# Substitutions in a minibinder against a Lactobacillus pyridoxamine 5'-phosphate oxidase putative domain

This site posed a problem of mixed chemistry: covering the nonpolar side chains of a surface built largely from β-strands without stranding the polar groups among them. The target was a Lactobacillus protein containing a putative pyridoxamine 5'-phosphate oxidase domain, and the binder had 63 residues and two helices. All structures and effects here came from computational prediction, not measurement.

Target: MTSYLNDQTSNQEFLDFVVDEIHNVVVSGVTKNGLPAAQVCDMLMNKDGKLYMTTSVKNPFFASLMSQEKVLVNGYKGDGTMDSCGFSIQGKIKNLEHEYLEEVFEKNPYLYEIYEDNLEEAKQDLRILEITPIRAGFLDHRFKPAYMRSFNF

Starting binder: MMSKAEEFSAVLKALLEKGKKFSKLTKGGLDYDEDDPEQREAWEELLEAAKEAAEMYEELFDQ

Structure prediction before any mutation:
Amino acid sequence: MTSYLNDQTSNQEFLDFVVDEIHNVVVSGVTKNGLPAAQVCDMLMNKDGKLYMTTSVKNPFFASLMSQEKVLVNGYKGDGTMDSCGFSIQGKIKNLEHEYLEEVFEKNPYLYEIYEDNLEEAKQDLRILEITPIRAGFLDHRFKPAYMRSFNF
Amino acid sequence: MMSKAEEFSAVLKALLEKGKKFSKLTKGGLDYDEDDPEQREAWEELLEAAKEAAEMYEELFDQ
């Protein structure tokens, strides 16, 4: 069952919730020409208050992300009714090349299965992207009225 | 009648679903072929949903 957040939830607890309980999110932003860019990603790690994801340099999304200053991370869990919650995180994104790649795979062993026989080639193409949160909003429809909480980082 | 909070949750759900569709069609974007009409439509739908989510985020949480 999805955890309940409240007014006592710390920034770190919220980020752990995003990584461990939601995990599958949409990362989006706006290019300098004003066009949106978005893709489904896994939030793979919370390390020292920052979130980590991967993408391939061959993915067009990578080029879009590198042209942006700010990104939005959106997640949702539930059926869209009274048993659901969601969040939005505004953050900044930075390419760390291959830093933390082994730790990310160790914490997310399913990544080994995704790449299988192509693991070493995949690791060469993957980049670790670090998202530094700025602000977030959390919404929980399991309460009436919905519980809403802001986080500042 | 939907509140703004309920509208935002519906937008987030739709965004995630369109993202999952795109990811399934393209193996997370790795196999994206812009000349494939189905993949291009899925990408465009995902981008439109992301724009709506960003607009609603600002309406609900930015202030």
């Amino acid at each position: 069952m999805t955890s309940y957040l409240n007014d006592q939830t710390s920034n770190q607890e919220f980020l752990d919730f995003v990584v461990d309980e939601i995990h599958n999110v949409v990362v989006s932003g706006v290019t300098k020409n004003g066009l949106p860019a978005a893709q489904v990603c896994d939030m793979l790690m919370n390390k020292d208050g920052k979130l980590y994801m991967t993408t391939s340099v061959k993915n067009p999304f990578f080029a879009s992300l590198m042209s942006q200053e700010k990104v939005l991370v959106n997640g949702y869990k539930g059926d869209g009714t009274m048993d659901s919650c969601g969040f939005s995180i505004q953050g900044k994104i930075k390419n760390l090349e291959h830093e933390y790649l082994e730790e990310v795979f160790e914490k997310n062993p399913y990544l080994y299965e995704i790449y299988e026989d192509n693991l070493e080639e995949a690791k060469q193409d993957l980049r670790i992207l670090e998202i530094t949160p700025i602000r977030a909003g959390f919404l929980d429809h399991r309460f009436k009225p919905a519980y809403m909480r802001s986080f500042n980082f | 009648m939907m509140s703004k909070a309920e509208e935002f949750s519906a937008v987030l759900k739709a965004l995630l679903e369109k993202g999952k569709k795109f990811s399934k069609l393209t193996k997370g974007g790795l196999d994206y072929d812009e000349d494939d009409p189905e993949q291009r439509e899925a990408w465009e739908e995902l981008l439109e949903a992301a724009k709506e989510a960003a607009e609603m985020y600002e309406e609900l949480f930015d202030q």

Substituted residues are always the binder's. The starting design could not be placed reliably on the target, so its contacts were unknown.

## A53→V

The first mutant enlarged an alanine in helix 2. It ranked about level with the start, still had no dependable binding mode, and was not kept.

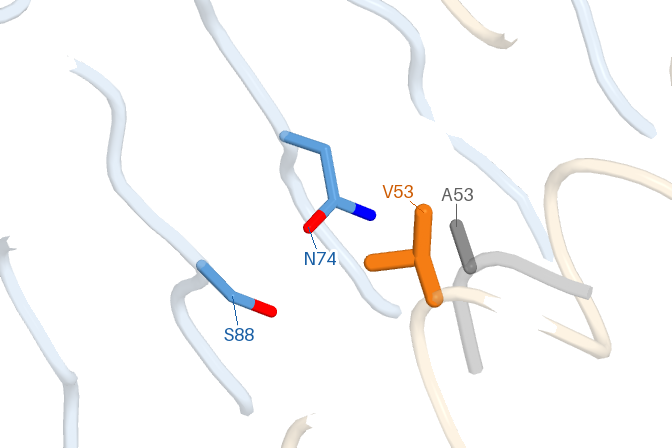
A53→V near target N74 and S88, with the old side chain gray, the new one orange and target residues blue. These views use one predicted model apiece and draw its polar contacts as dashes; only those that persist from model to model count as bonds in the text.

## A54→I and F61→V

Helix 2 gained bulk at one position and lost an aromatic ring at another. The mutant ranked below the start, with no trustworthy contacts to explain why.

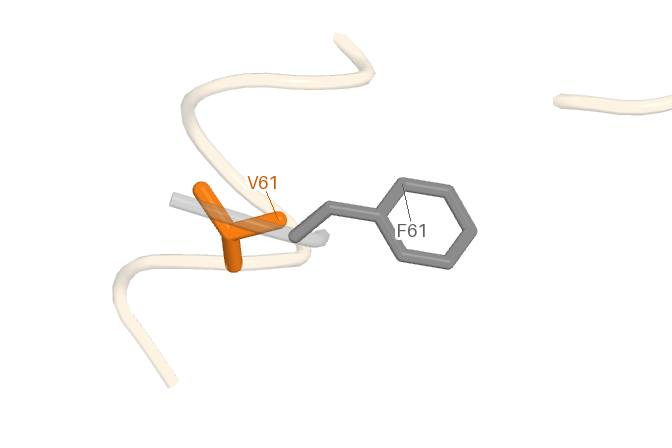
F61→V, with the old binder laid onto the new pose and no target residue close enough to draw.

## E6→F and L16→F

Two phenylalanines replaced a charged and an aliphatic residue in helix 1. The ranking was essentially unchanged and the placement remained uncertain, so the start stayed in the lead.

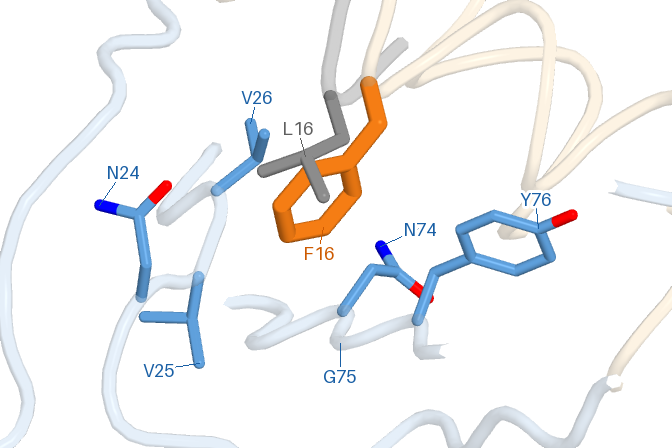
L16→F with target N24, V25, V26, N74, G75 and Y76.

## A5→R and F61→L

This pair put a positive charge early in helix 1 and an aliphatic side chain late in helix 2. The modelled interaction got weaker than the start's, again without a credible pose.

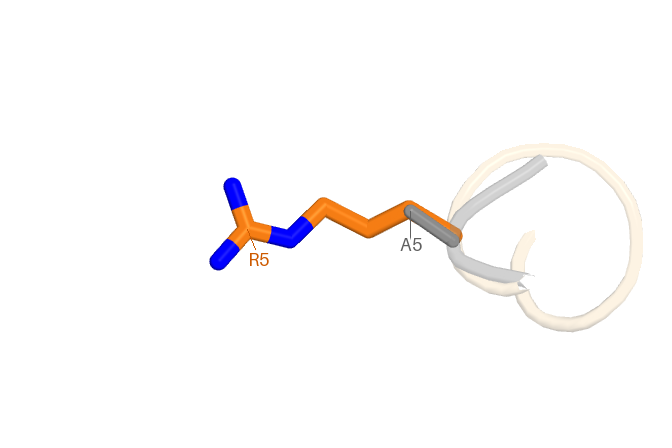
A5→R, with the old binder overlaid on the new pose and no target residue near enough to show.

## F8→T, K20→Y, K51→L and F61→T

Two phenylalanines became threonines, and two lysines gave way to uncharged residues. This mutant ranked lower than the start, and its docking was unresolved.

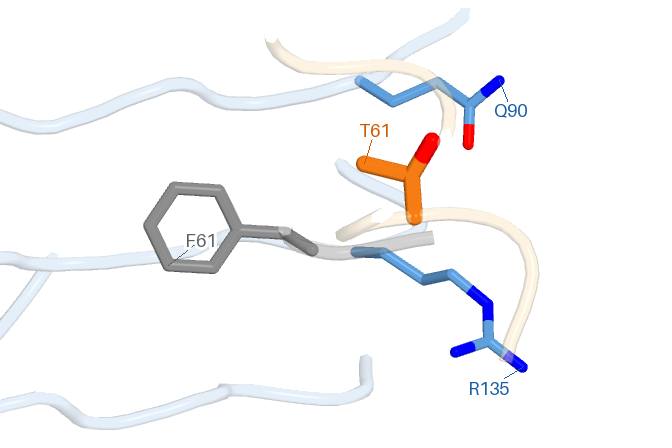
F61→T near target Q90 and R135, with the old binder laid onto the new pose.

## E6→Q, S9→V, L12→F and L30→W

Three substitutions in helix 1 accompanied a tryptophan in the connecting loop. The combination ranked below the start and gave no reliable geometry to interpret.

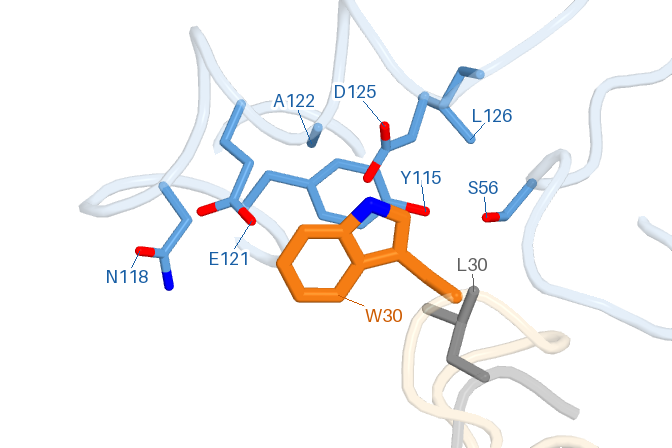
L30→W with target residues including S56, Y115 and L126.

## E6→Y, F8→L, G28→S and F61→V

These substitutions altered both helices and removed a flexible loop glycine. Relative to the start, the modelled interaction weakened, and the pose stayed in doubt.

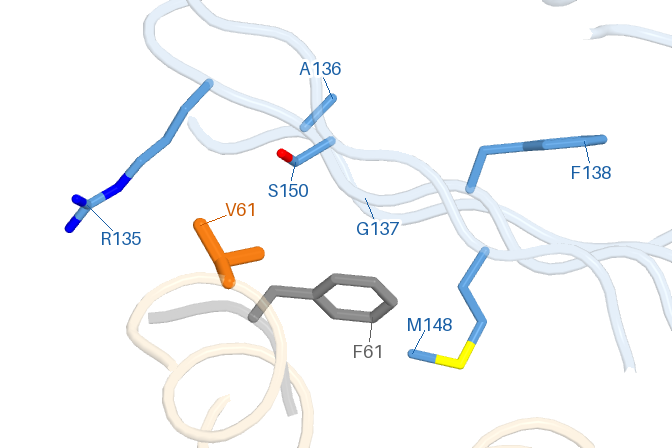
F61→V with target R135, A136, G137, F138, M148 and S150.

## L15→H

A polar ring replaced a leucine in helix 1. The ranking held roughly steady and the start was retained. With neither design convincingly docked, this said little about what the position tolerated.

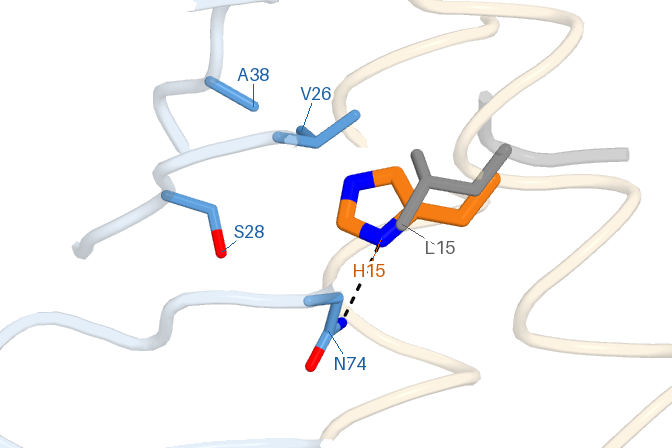
L15→H with target V26, S28, A38 and N74.

## L30→M and K51→L

The loop leucine became methionine and a helix 2 lysine became leucine; neither original had known contacts. The mutant ranked far higher and became the best design so far.

A well-defined pose appeared, with M30 lying against target S56, K58 and N59, while L51 made no consistent contact. Flexible methionine may have fitted the target's loop better than branched leucine or bulky tryptophan, and L51 may have steadied its helix. Neither substitution was tested alone, so the credit could not be divided.

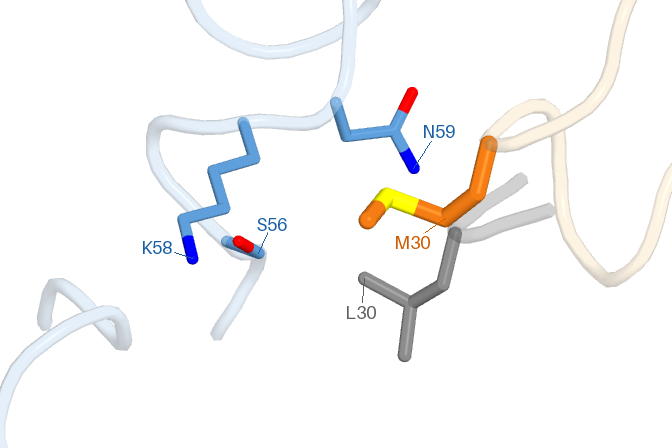
L30→M with target S56, K58 and N59.

## E58→D

In the newly defined complex, binder E58 hydrogen-bonded to target Q90 and formed a salt bridge with R135. Shortening it made the modelled interaction weaker, so glutamate stayed.

D58 kept the salt bridge but lost the hydrogen bond, and binder L16 lost contact with target V26. The charge was the same, which suggested that the missing methylene cost useful reach.

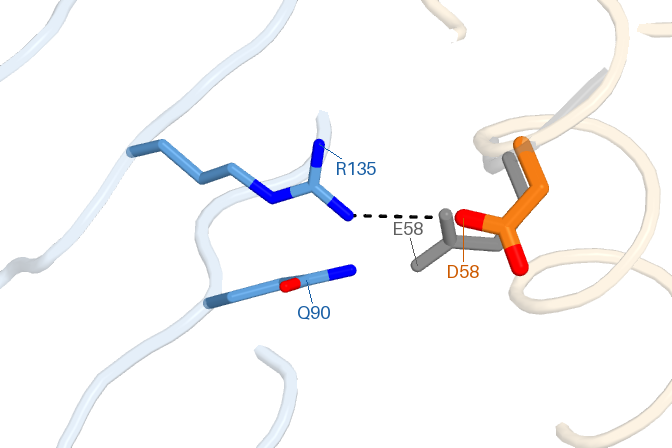
E58→D with target Q90 and R135.

## E6→K and L47→E

Binder E6 had rested against target H141, and L47 against P36 and A37. The double mutant ranked about the same as the best design so far and was set aside.

K6 only grazed H141, E47 shifted to target L35, and binder L51 picked up P36. These positions seemed fairly tolerant, although opposing effects could have cancelled.

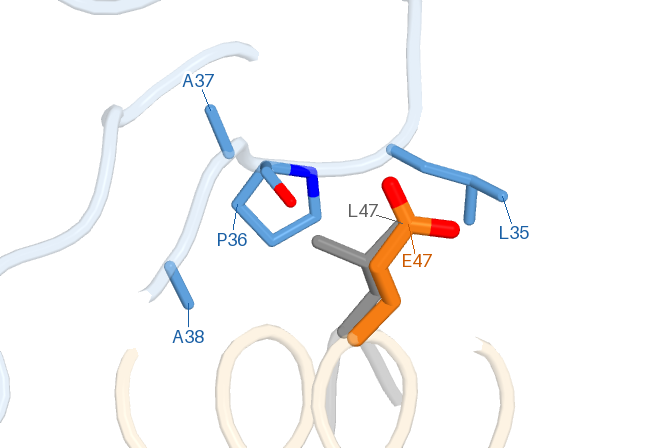
L47→E with target L35, P36, A37 and A38.

## A5→N, L16→T, L46→S and F61→K

Four nonpolar residues became polar. A5 had touched target L139 and made a backbone hydrogen bond to H141, and L16 had covered V25, V26, G75 and Y76. L46 had met target A38, while binder F61 had lain over G137 and M148.

The mutant ranked far lower and was dropped. Its pose was no longer reliable, probably because several hydrophobic anchors went at once.

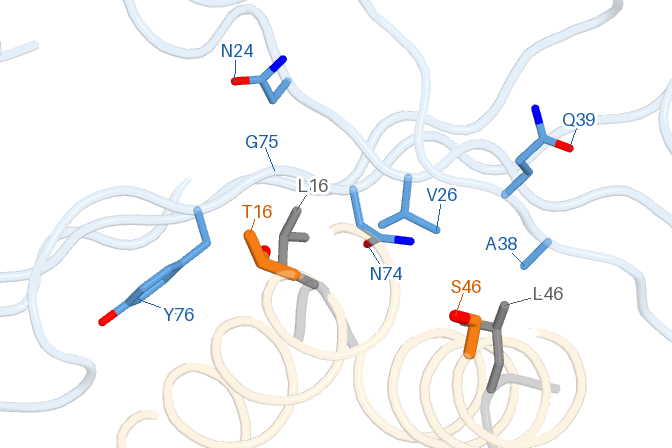
L16→T and L46→S with target residues including V26, A38 and Y76.

## L46→F

Binder L46 had contacted only target A38. With phenylalanine there, the modelled interaction got stronger, and this became the best design so far.

F46 reached target V26, A38 and Q39, suggesting that the ring filled space leucine had left open. Binder F22, Y32 and W43 also gained contact with the target's F61, while F22 left Q39, and W43 and L47 left A37. The benefit belonged to this one substitution, but may have come partly through that rearrangement.

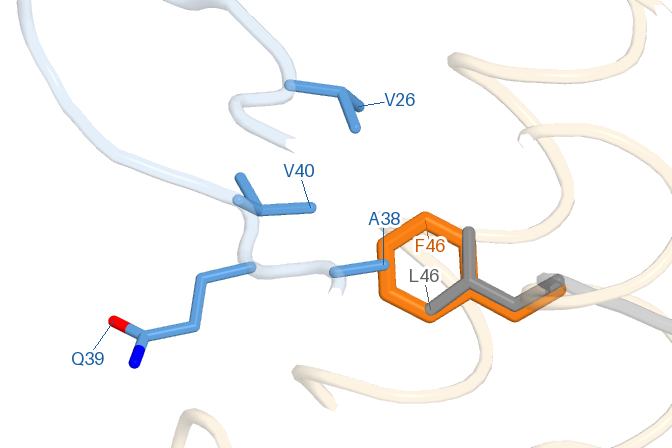
L46→F with target V26, A38, Q39 and V40.

## A5→K, F8→Y, K20→R and W43→H

A5 now touched target M148 and kept its backbone bond to H141, while F8 sat against L139. K20 only brushed target N24 and V40, and W43 contacted target P36, A38 and F61. The mutant ranked higher, and all four substitutions were carried forward.

K5 added target L139 to alanine's contacts. Y8 retained L139 and hydrogen-bonded to S88, including its backbone, and R20 hydrogen-bonded to N24. H43 kept only target F61. Elsewhere, binder L47 gained A37 and A38 and L51 gained P36, whereas E6 lost H141 and K13 lost G80. The new hydrogen bonds plausibly helped, though no substitution was isolated.

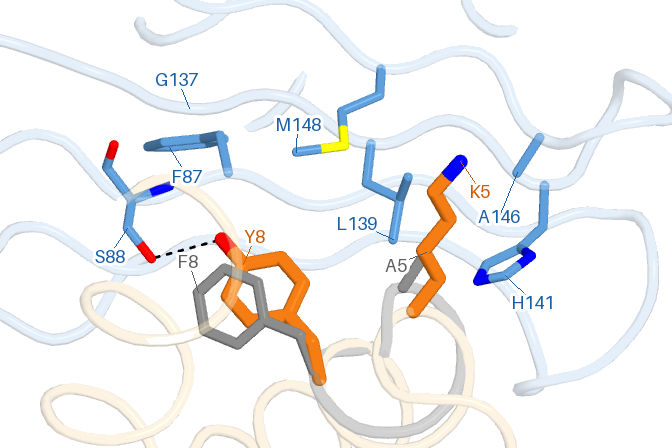
A5→K and F8→Y with target residues including S88, L139, H141 and M148.

## K13→F and F46→W

K13 had leaned on target Y76, and F46 on V26, A38 and Q39. Two bulkier aromatics made the modelled interaction much weaker, and the mutant was discarded.

The binder could no longer be placed with confidence. Position 46 may have had a size limit, with serine too small and tryptophan too large, but both came with other substitutions, and F13 could have been responsible here.

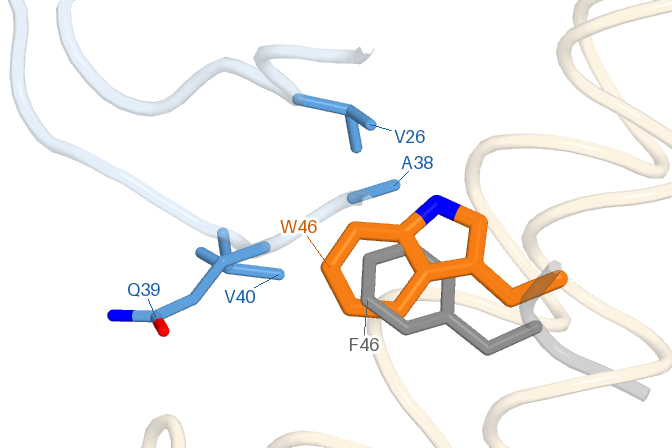
F46→W with target V26, A38, Q39 and V40.

## L12→I, L15→V, L16→F and L47→V

Four leucines were reshaped. On the target, L12 had touched N74, Y76 and G86; L15, V26 and N74; L16, V25, V26, G75 and Y76; and L47, P36, A37 and A38. The mutant ranked far below the best design so far.

I12 lost G86, V15 lost N74, and V47 kept only P36. F16 added N24 and N74, and new hydrogen bonds linked binder Y8 to the target F87 backbone and E58 to Q90. However, binder F22, Y32 and H43 all lost the target's F61. The larger ring may have displaced the binder, while the β-branched residues probably had less reach and suited helices less well.

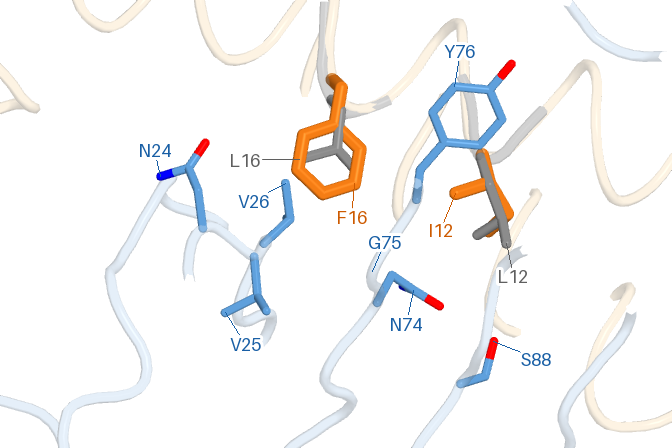
L16→F and L12→I with target residues including V25, V26, N74 and Y76.

## What the predictions favored

The best design overall carried A5→K, F8→Y, K20→R, L30→M, W43→H, L46→F and K51→L. It ranked far above the start and had a confidently predicted interface.

Final binder: MMSKKEEYSAVLKALLEKGRKFSKLTKGGMDYDEDDPEQREAHEEFLEAALEAAEMYEELFDQ

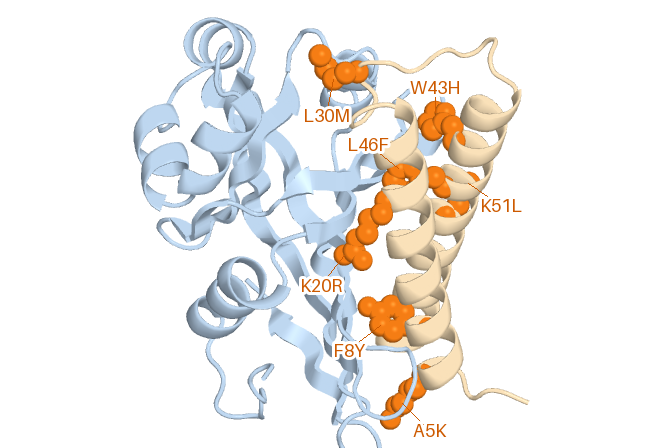
The whole final complex, with the target pale blue, the binder pale orange and side chains differing from the start as orange spheres.

The predictions favored a hydrophobic center: binder leucines 12, 15 and 16 over the target strands around V26 and Y76, with phenylalanine at 46 across V26, A38 and Q39. In the loop, flexible M30 met target S56, K58 and N59. Binder F22, Y32 and H43 gathered around the target's F61, while the binder's own F61 covered G137, F138 and M148.

Around that center, the models favored hydrogen-bonding groups that could reach a partner: binder Y8 to target S88, S9 and the K5 backbone to H141, and R20 to N24. Glutamate outranked aspartate at 58, although its contacts did not persist in the final model.

The predictions argued against making the hydrophobic anchors polar, reshaping the leucines together, or enlarging positions 13 and 46 at once. Every mutant that replaced binder F61 also ranked lower, though always alongside other substitutions, so these warnings apply most firmly to the combinations tested.